Mutating a minibinder against a bacterial pleckstrin homology domain

The binder covers an exposed beta strand on its target, a bacterial pleckstrin homology domain-containing protein. This strand offers backbone hydrogen bonds and a mixture of charged and aromatic side chains. It is flanked by a helix bearing phenylalanines and glutamate, and by a hydrophobic patch on nearby strands.

Target sequence: MGFFGKDNRGNENPFFKEFLLDGEEILCSFKGVRDELVFTPSRIIMMNAQGLTGKKKEFRFFQYSKINSYAIQNSGTFDLDSEIKLVIGSVEYEFGLGKGVDVISIGKLMSGLIQ

Starting binder, 74 residues: DKEENFRRLIKDALRSIADAKKSANTLKIEIDEDTLRIELELNKTNKLWIYEFKYKDGKLILIDAEDIELEVKQ

The two are predicted to dock like this:
Amino acid sequence: MGFFGKDNRGNENPFFKEFLLDGEEILCSFKGVRDELVFTPSRIIMMNAQGLTGKKKEFRFFQYSKINSYAIQNSGTFDLDSEIKLVIGSVEYEFGLGKGVDVISIGKLMSGLIQ
Amino acid sequence: DKEENFRRLIKDALRSIADAKKSANTLKIEIDEDTLRIELELNKTNKLWIYEFKYKDGKLILIDAEDIELEVKQ
């Protein structure tokens, strides 16, 4: 689905602000080559730049209330990439996380917000 | 200005489908030049609803609205 290796808080694509509800804030934000991943109190928002020029933008919205289950998976060694998996309806979504991303903190955040 | 007006109209369109958004498992929005595409995977119906708009003359014009059966249920 995407790979996110770099903290991006405060540098998010301006379109994220257009999609936020009044008073909704970004809790944390990560960036890949053509991708951005944002966590808010109610949902995960992922942006992908697509096409040859990267001008086409795709935004996917994953509400915590719609997540059936989730998993955080390490690669088996501490210095390798990790993954987040979400099950929503009958579909599984997967996000790659670089070793610089604090996966434990993301797991704690998700545990507190997913009911 | 044109870009700001387009963004405002997108926000208004998303507000107008609020009830459908509550029922959706996932929401996807694609923006490509003057085209806005909204896809909703609806809970329990196993359907994908698709709305496509084009920005023209200061307005969003609906150019396609359809639903697709997701053949995952058996």
């Amino acid at each position: 689905m995407g790979f996110f290796g770099k903290d991006n808080r405060g540098n998010e694509n301006p379109f994220f602000k257009e999609f936020l509800l009044d008073g909704e804030e970004i809790l944390c934000s990560f960036k890949g080559v053509r991708d951005e991943l944002v966590f808010t109190p109610s949902r995960i928002i992922m942006m992908n730049a697509q096409g040859l020029t990267g001008k086409k933008k795709e935004f996917r919205f994953f509400q915590y209330s719609k997540i059936n289950s989730y998993a955080i998976q390490n690669s088996g060694t501490f210095d390798l990439d990790s993954e987040i998996k979400l099950v929503i309806g009958s579909v599984e979504y997967e996000f790659g996380l670089g070793k610089g991303v604090d996966v434990i903190s993301i797991g704690k955040l998700m545990s507190g917000l997913i009911q | 200005d044109k870009e700001e007006n387009f963004r405002r109209l997108i926000k208004d369109a998303l507000r107008s489908i609020a009830d459908a958004k509550k029922s959706a498992n996932t929401l996807k929005i694609e923006i490509d030049e003057d085209t806005l595409r909204i896809e909703l995977e609806l809970n329990k119906t196993n359907k994908l609803w698709i709305y496509e708009f084009k920005y023209k003359d200061g307005k969003l014009i609906l150019i396609d609205a359809e639903d697709i059966e997701l053949e995952v249920k058996q």

The binder's first strand pairs with the exposed strand, its Leu27, Ile29 and Ile31 making backbone hydrogen bonds to target Phe61, Phe59 and Lys57, respectively. Its first helix lies against target Phe15, Glu18 and Phe19. All structures and outcomes here are computed predictions, plausible but untested by experiment. Each mutant is made from, and compared with, the best design so far, called the incumbent.

1. K22R in the first helix and K28R in the pairing strand leave computed binding about the same. Arg22 loses the lysine's backbone hydrogen bond to target Lys66, while Arg28 keeps the salt bridge to target Glu58 and stays near the like charge of target Arg60. Both mutations conserve charge, which may explain the indifference. The starting design remains the incumbent.

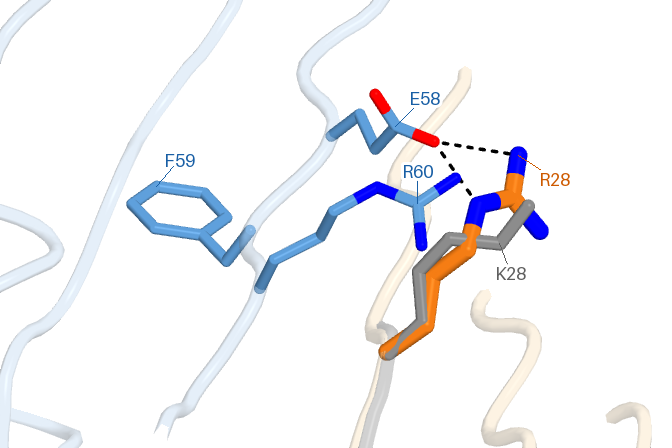
K28R beside target Glu58, Phe59 and Arg60, with the old side chain gray, the new one orange and target residues blue. In every panel, a dashed line is a polar contact in that particular model; only those that persist from model to model count as bonds in the text.

2. With K11R in the helix and N43F in a loop, predicted affinity increases. Lys11 only grazes target Glu18, whereas Arg11 rests against it and forms a salt bridge. Asn43 has no stable partner, but Phe43 reaches target Ile88, Gly89 and Val91, a nonpolar patch suited to an aromatic ring. Either mutation or both may be responsible, and both are carried forward.

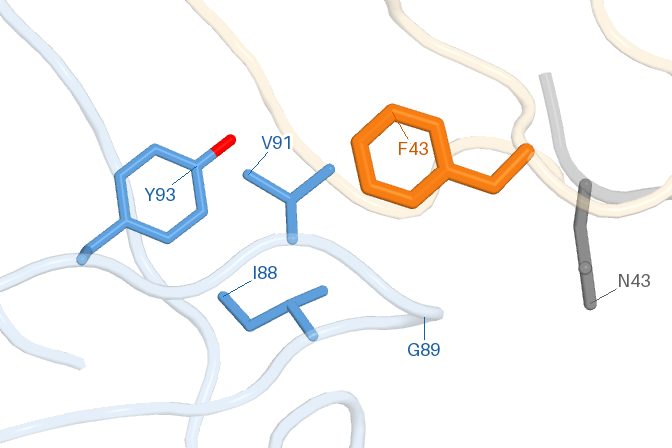
N43F near target Ile88, Gly89, Val91 and Tyr93, with the old binder laid onto the new pose.

3. R7I and I31A send computed binding sharply down, and the mutant has no reliably modelled position on the target. In the incumbent, helix residue Arg7 lies against target Pro14, Phe15 and Glu18, and strand residue Ile31 against target Phe15 and Phe59. Alanine would cover these rings poorly, but this mutant cannot separate that loss from the loss of arginine. Both mutations are dropped.

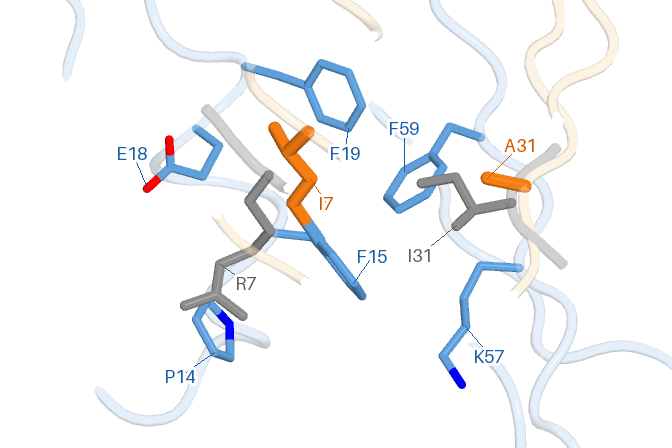
I31A and R7I with target Pro14, Phe15, Glu18, Phe19, Lys57 and Phe59.

4. The pair A24G and I29Q is predicted to be very harmful, and no dependable complex emerges. The incumbent's loop residue Ala24 merely brushes target Lys66, but its Ile29 sits against target Phe19 and Phe61. A polar amide among these rings is the likelier cause, although glycine may also loosen the loop. The incumbent stands.

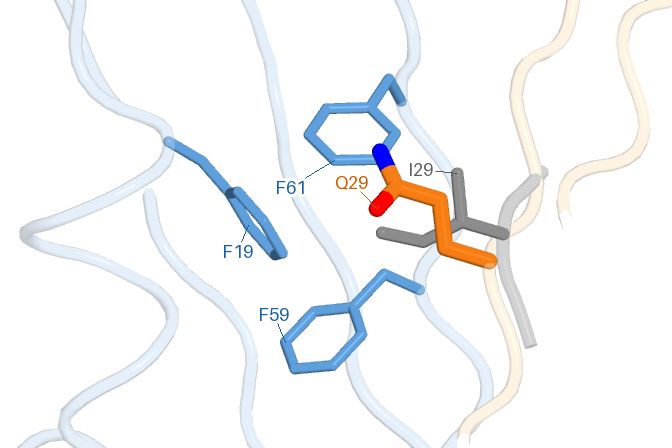
I29Q, laid onto the earlier design's pose, with target Phe19, Phe59 and Phe61.

5. Combining A24D with L27Y decreases predicted affinity. Asp24 gains a salt bridge to target Lys66 and a backbone hydrogen bond to Gln63, while Tyr27 keeps the contacts with target Phe61 and adds a hydrogen bond to Arg43. However, binder Thr26 and Phe43 leave target Ile88, and binder Lys22 loses its bond to Lys66. The new polar contacts apparently do not repay these losses, and neither mutation is kept.

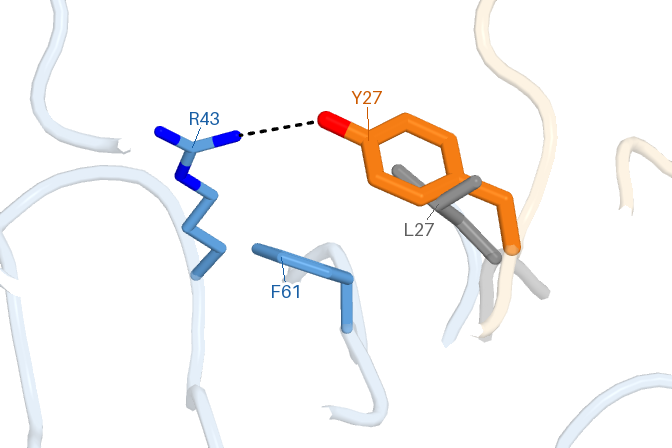
L27Y with target Arg43 and Phe61.

6. T26V alone makes little difference to computed binding. Replacing the hydroxyl with a methyl shifts this strand residue's contact from target Ile88 to Phe61. Binder Leu27 gives up its side-chain contact with that ring, and binder Lys22 and Glu30 lose contacts with target Lys66 and Lys56, respectively. The exchange seems roughly even, and threonine stays.

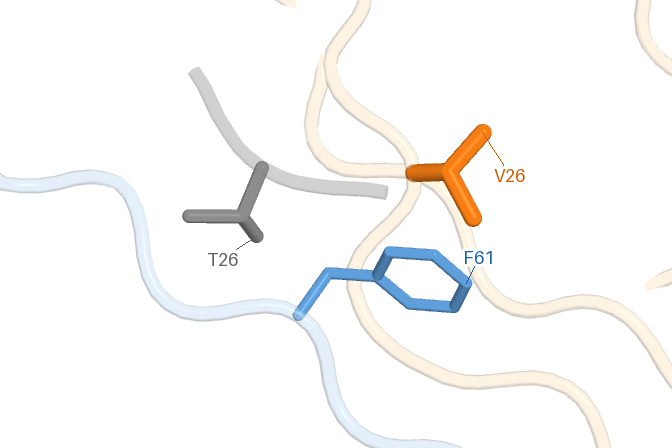
T26V beside target Phe61, with the old binder laid onto the new pose.

7. When R11M is paired with K28R, computed binding goes down. Met11 touches target Glu18 and Phe19 but cannot form a salt bridge, and neighbouring Ile10 loses contact with target Phe15 and Phe19. Arg28 keeps the lysine's partners and is tolerated in mutant 1, so methionine is the more probable cause. The incumbent is unchanged.

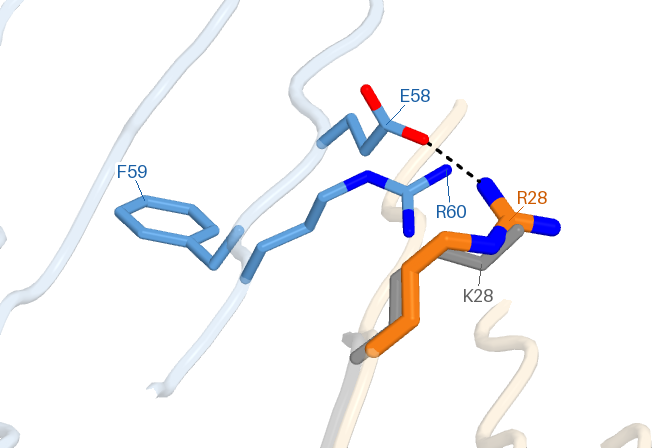
K28R with target Glu58, Phe59 and Arg60.

8. R7I with N25D is predicted to be harmless, though no improvement, and is not kept. Ile7 still meets target Phe15 and Glu18 but no longer Pro14. Asp25, like the asparagine, only skims target Lys66 and Ile88. Since R7I is tolerated here, I31A becomes the likelier source of the large loss in mutant 3.

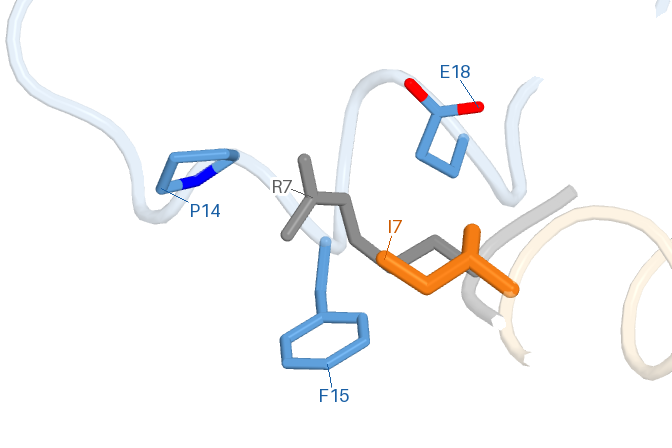
R7I with target Pro14, Phe15 and Glu18.

9. L27M and E30R, both in the pairing strand, increase predicted affinity. Met27 reproduces the leucine's contacts with target Phe61. Glu30 pairs with target Lys56 but lies near the like charge of Glu58; Arg30 instead forms a salt bridge with Glu58, taking over from binder Lys28, while binder Asp32 now pairs with Lys56. Better charge matching is a plausible explanation, although methionine may contribute. This mutant becomes the incumbent.

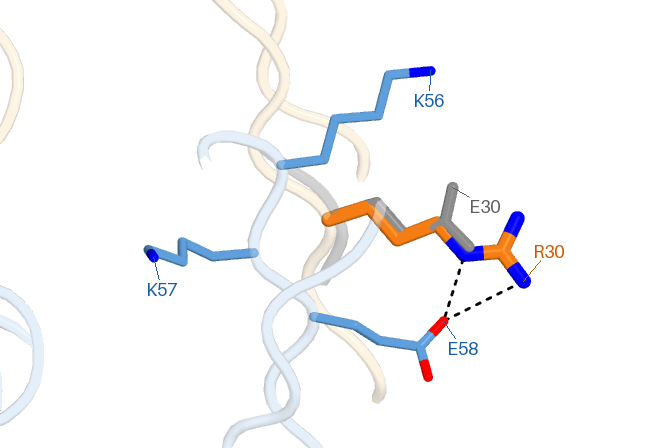
E30R with target Lys56, Lys57 and Glu58.

10. With A24H and I31D, predicted affinity decreases steeply, and the binder cannot be placed with confidence. The incumbent's Ala24 has only a glancing contact with target Lys66, whereas its Ile31 lies against target Phe15 and Phe59. Burying a carboxylate there would be costly, a reading consistent with mutant 3, though histidine may add to the damage. Both mutations are discarded.

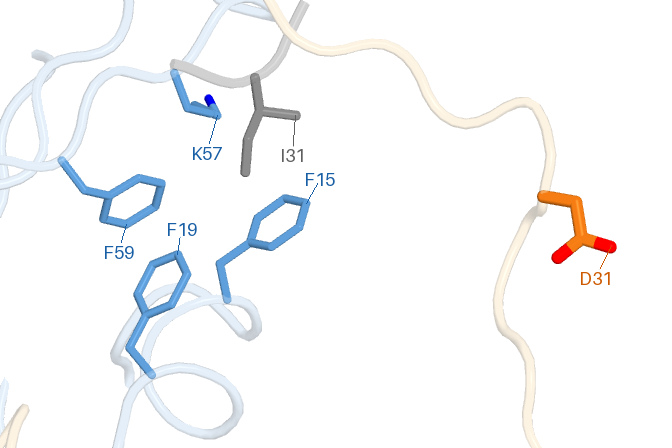
I31D, laid onto the earlier design's pose, with target Phe15, Phe19, Lys57 and Phe59.

11. R11G together with I31V leaves predicted affinity essentially level, so the incumbent stays. Val31 loses target Phe59 but retains Phe15 and the backbone bond to Lys57, and binder Ile29 picks up Phe59. Gly11 gives up the salt bridge to target Glu18, while binder Arg15 gains a hydrogen bond to that residue's backbone. Neighbours may be compensating, and the lost salt bridge alone seems an incomplete explanation for mutant 7.

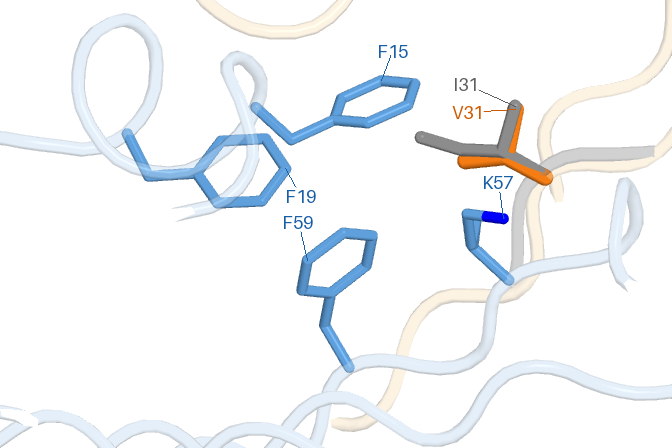
I31V with target Phe15, Phe19, Lys57 and Phe59.

12. T26M and F43M are together predicted to be harmful. Met26 trades the threonine's contact with target Ile88 for Phe62 and Tyr93. Met43 finds no lasting contact, whereas Phe43 covers target Ile88, Gly89 and Val91. Uncovering this patch probably matters, as mutant 2 also suggests, but neither mutation is isolated. The incumbent keeps Thr26 and Phe43.

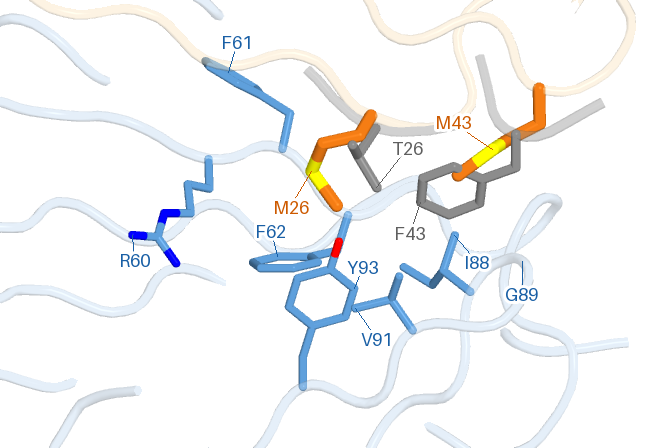
T26M and F43M among target residues including Phe62, Ile88, Gly89, Val91 and Tyr93.

13. With K21Q, near the end of the first helix, computed binding goes up. Lys21 has no settled partner, whereas Gln21 forms a hydrogen bond to target Arg43 and a backbone hydrogen bond to Gln63. Binder Ala18 now meets target Leu21, and binder Lys22 gains a backbone bond to Gln63. A neutral amide probably approaches the positive Arg43 more easily than lysine does. K21Q joins the incumbent.

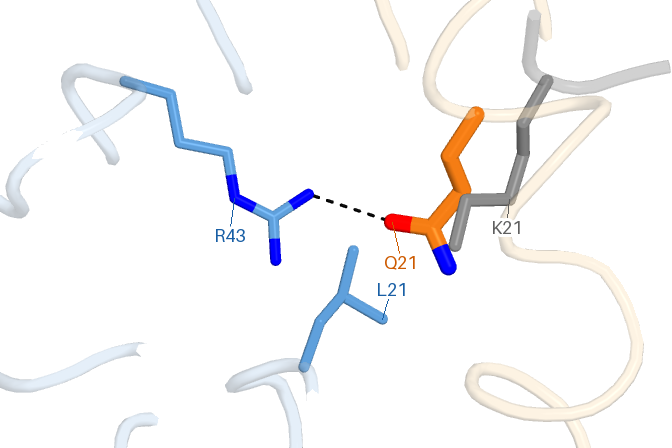
K21Q with target Leu21 and Arg43.

14. A24L, in the loop after that helix, decreases predicted affinity. Leucine keeps the backbone hydrogen bond that alanine now makes to target Gln63. Elsewhere, binder Phe43 loses target Gly89 and gains Lys66, and binder Lys28 regains contacts with target Glu58 and Arg60. These shifts do not clearly explain the result, though the extra bulk may disturb the loop. Alanine is retained.

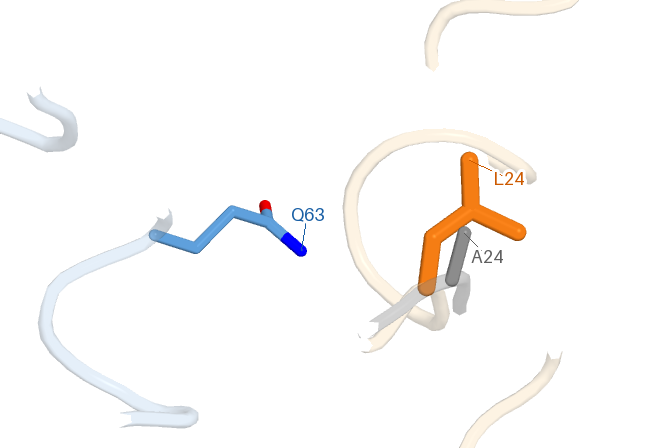
A24L with target Gln63.

15. R8K and I31L have a neutral effect on computed binding. In the helix, Lys8 loses the arginine's faint contact with target Glu18. Leu31 keeps target Phe15 and the backbone bond to Lys57 and also reaches Phe59, while binder Asp32 loses its salt bridge to target Lys56. Position 31 appears to accept several branched hydrophobic residues. The incumbent stands.

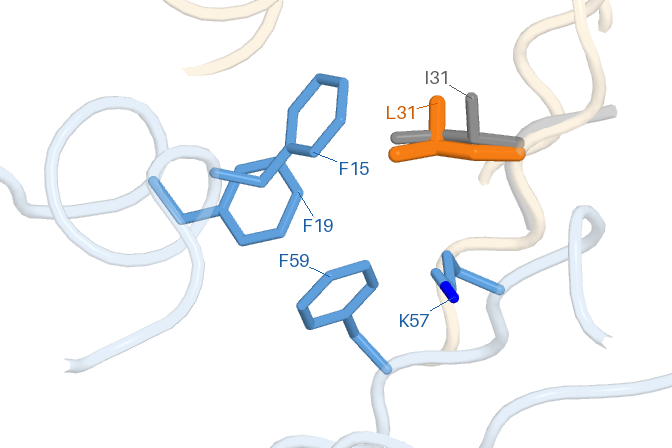
I31L with target Phe15, Phe19, Lys57 and Phe59.

16. K22R with E69P is predicted to be harmless but brings no gain. Arg22 preserves the backbone hydrogen bond to target Gln63, and position 69, in the binder's fourth strand, has no stable target contact before or after. The interface is effectively the same, and neither mutation is adopted.

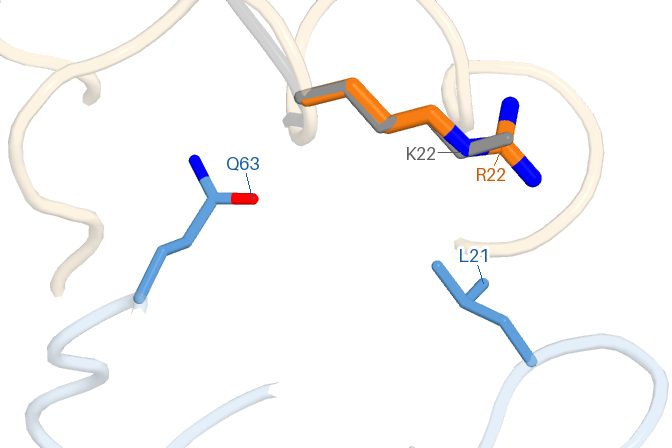
K22R with target Leu21 and Gln63.

17. K22R by itself leaves computed binding about where it is. The backbone bond to target Gln63 persists, and lysine and arginine seem interchangeable here. Comparison with mutant 16 implies that E69P also has little effect in that setting. Lys22 stays.

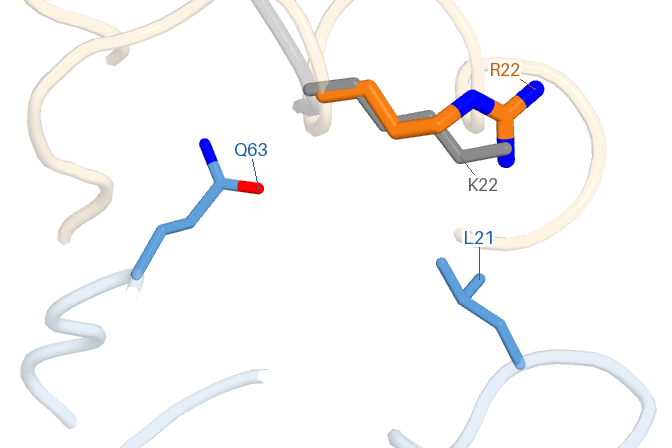
K22R as a single mutation, with target Leu21 and Gln63.

18. When T26V is combined with E69P, computed binding goes far down. Val26 again exchanges target Ile88 for Phe61, and Pro69 makes no lasting contact. Binder Gln21 loses its bonds to target Arg43 and Gln63, and binder Ala18 leaves target Leu21. Each mutation is tolerated in an earlier mutant, so either they interact or valine suits this incumbent less well than the one in mutant 6. Both are rejected.

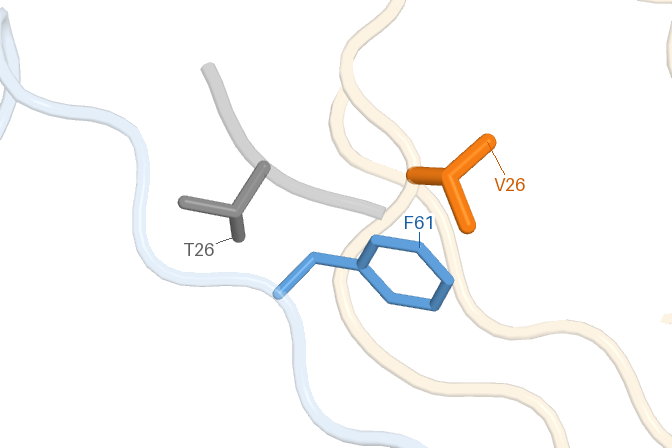
T26V near target Phe61, with the old binder laid onto the new pose.

The best design overall is mutant 13, which carries K11R, K21Q, L27M, E30R and N43F. Its predicted affinity is far above that of the starting design, and its interface is modelled with confidence.

Final sequence: DKEENFRRLIRDALRSIADAQKSANTMKIRIDEDTLRIELELFKTNKLWIYEFKYKDGKLILIDAEDIELEVKQ

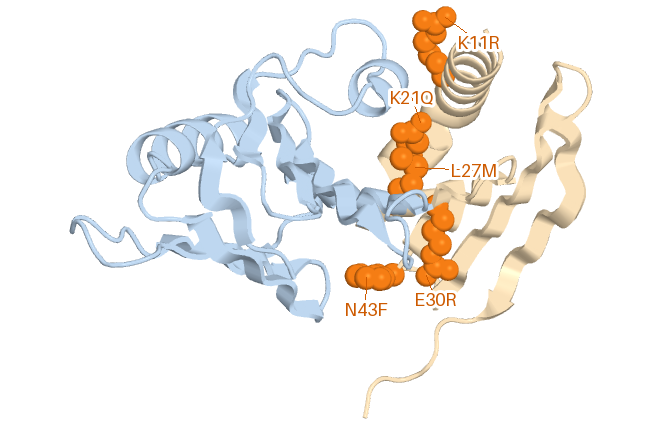
The whole final complex, with the target pale blue, the binder pale orange and the side chains that differ from the start as orange spheres.

Against this target, the predictions favor a binder strand whose positions 27, 29 and 31 pair with the backbone of target Phe61, Phe59 and Lys57 and present hydrophobic side chains to the surrounding phenylalanines. Methionine or leucine fits at 27, isoleucine at 29, and isoleucine, leucine or valine at 31. Binder Ile10 and Leu14 extend this cover from the helix. On the strand's charged face, the favored arrangement sets binder Arg30 against target Glu58 and binder Asp32 against target Lys56.

Around this core, the predictions favor binder Gln21 beside target Arg43, a small alanine at 24, and Phe43 with Thr26 over the target's Ile88 patch. Of the retained mutations, only K21Q is shown to help on its own. Binder Arg11 complements target Glu18 but appears dispensable, and positions 7, 8, 22 and 25 tolerate the changes tried.

The predictions disfavor polar, charged or very small residues in the hydrophobic sites at 29 and 31, and methionine at 11 or 43, although this evidence comes from double mutants. Leucine at 24 is predicted to be harmful by itself, and T26V with E69P strongly so, even though each of that pair is tolerated in another setting.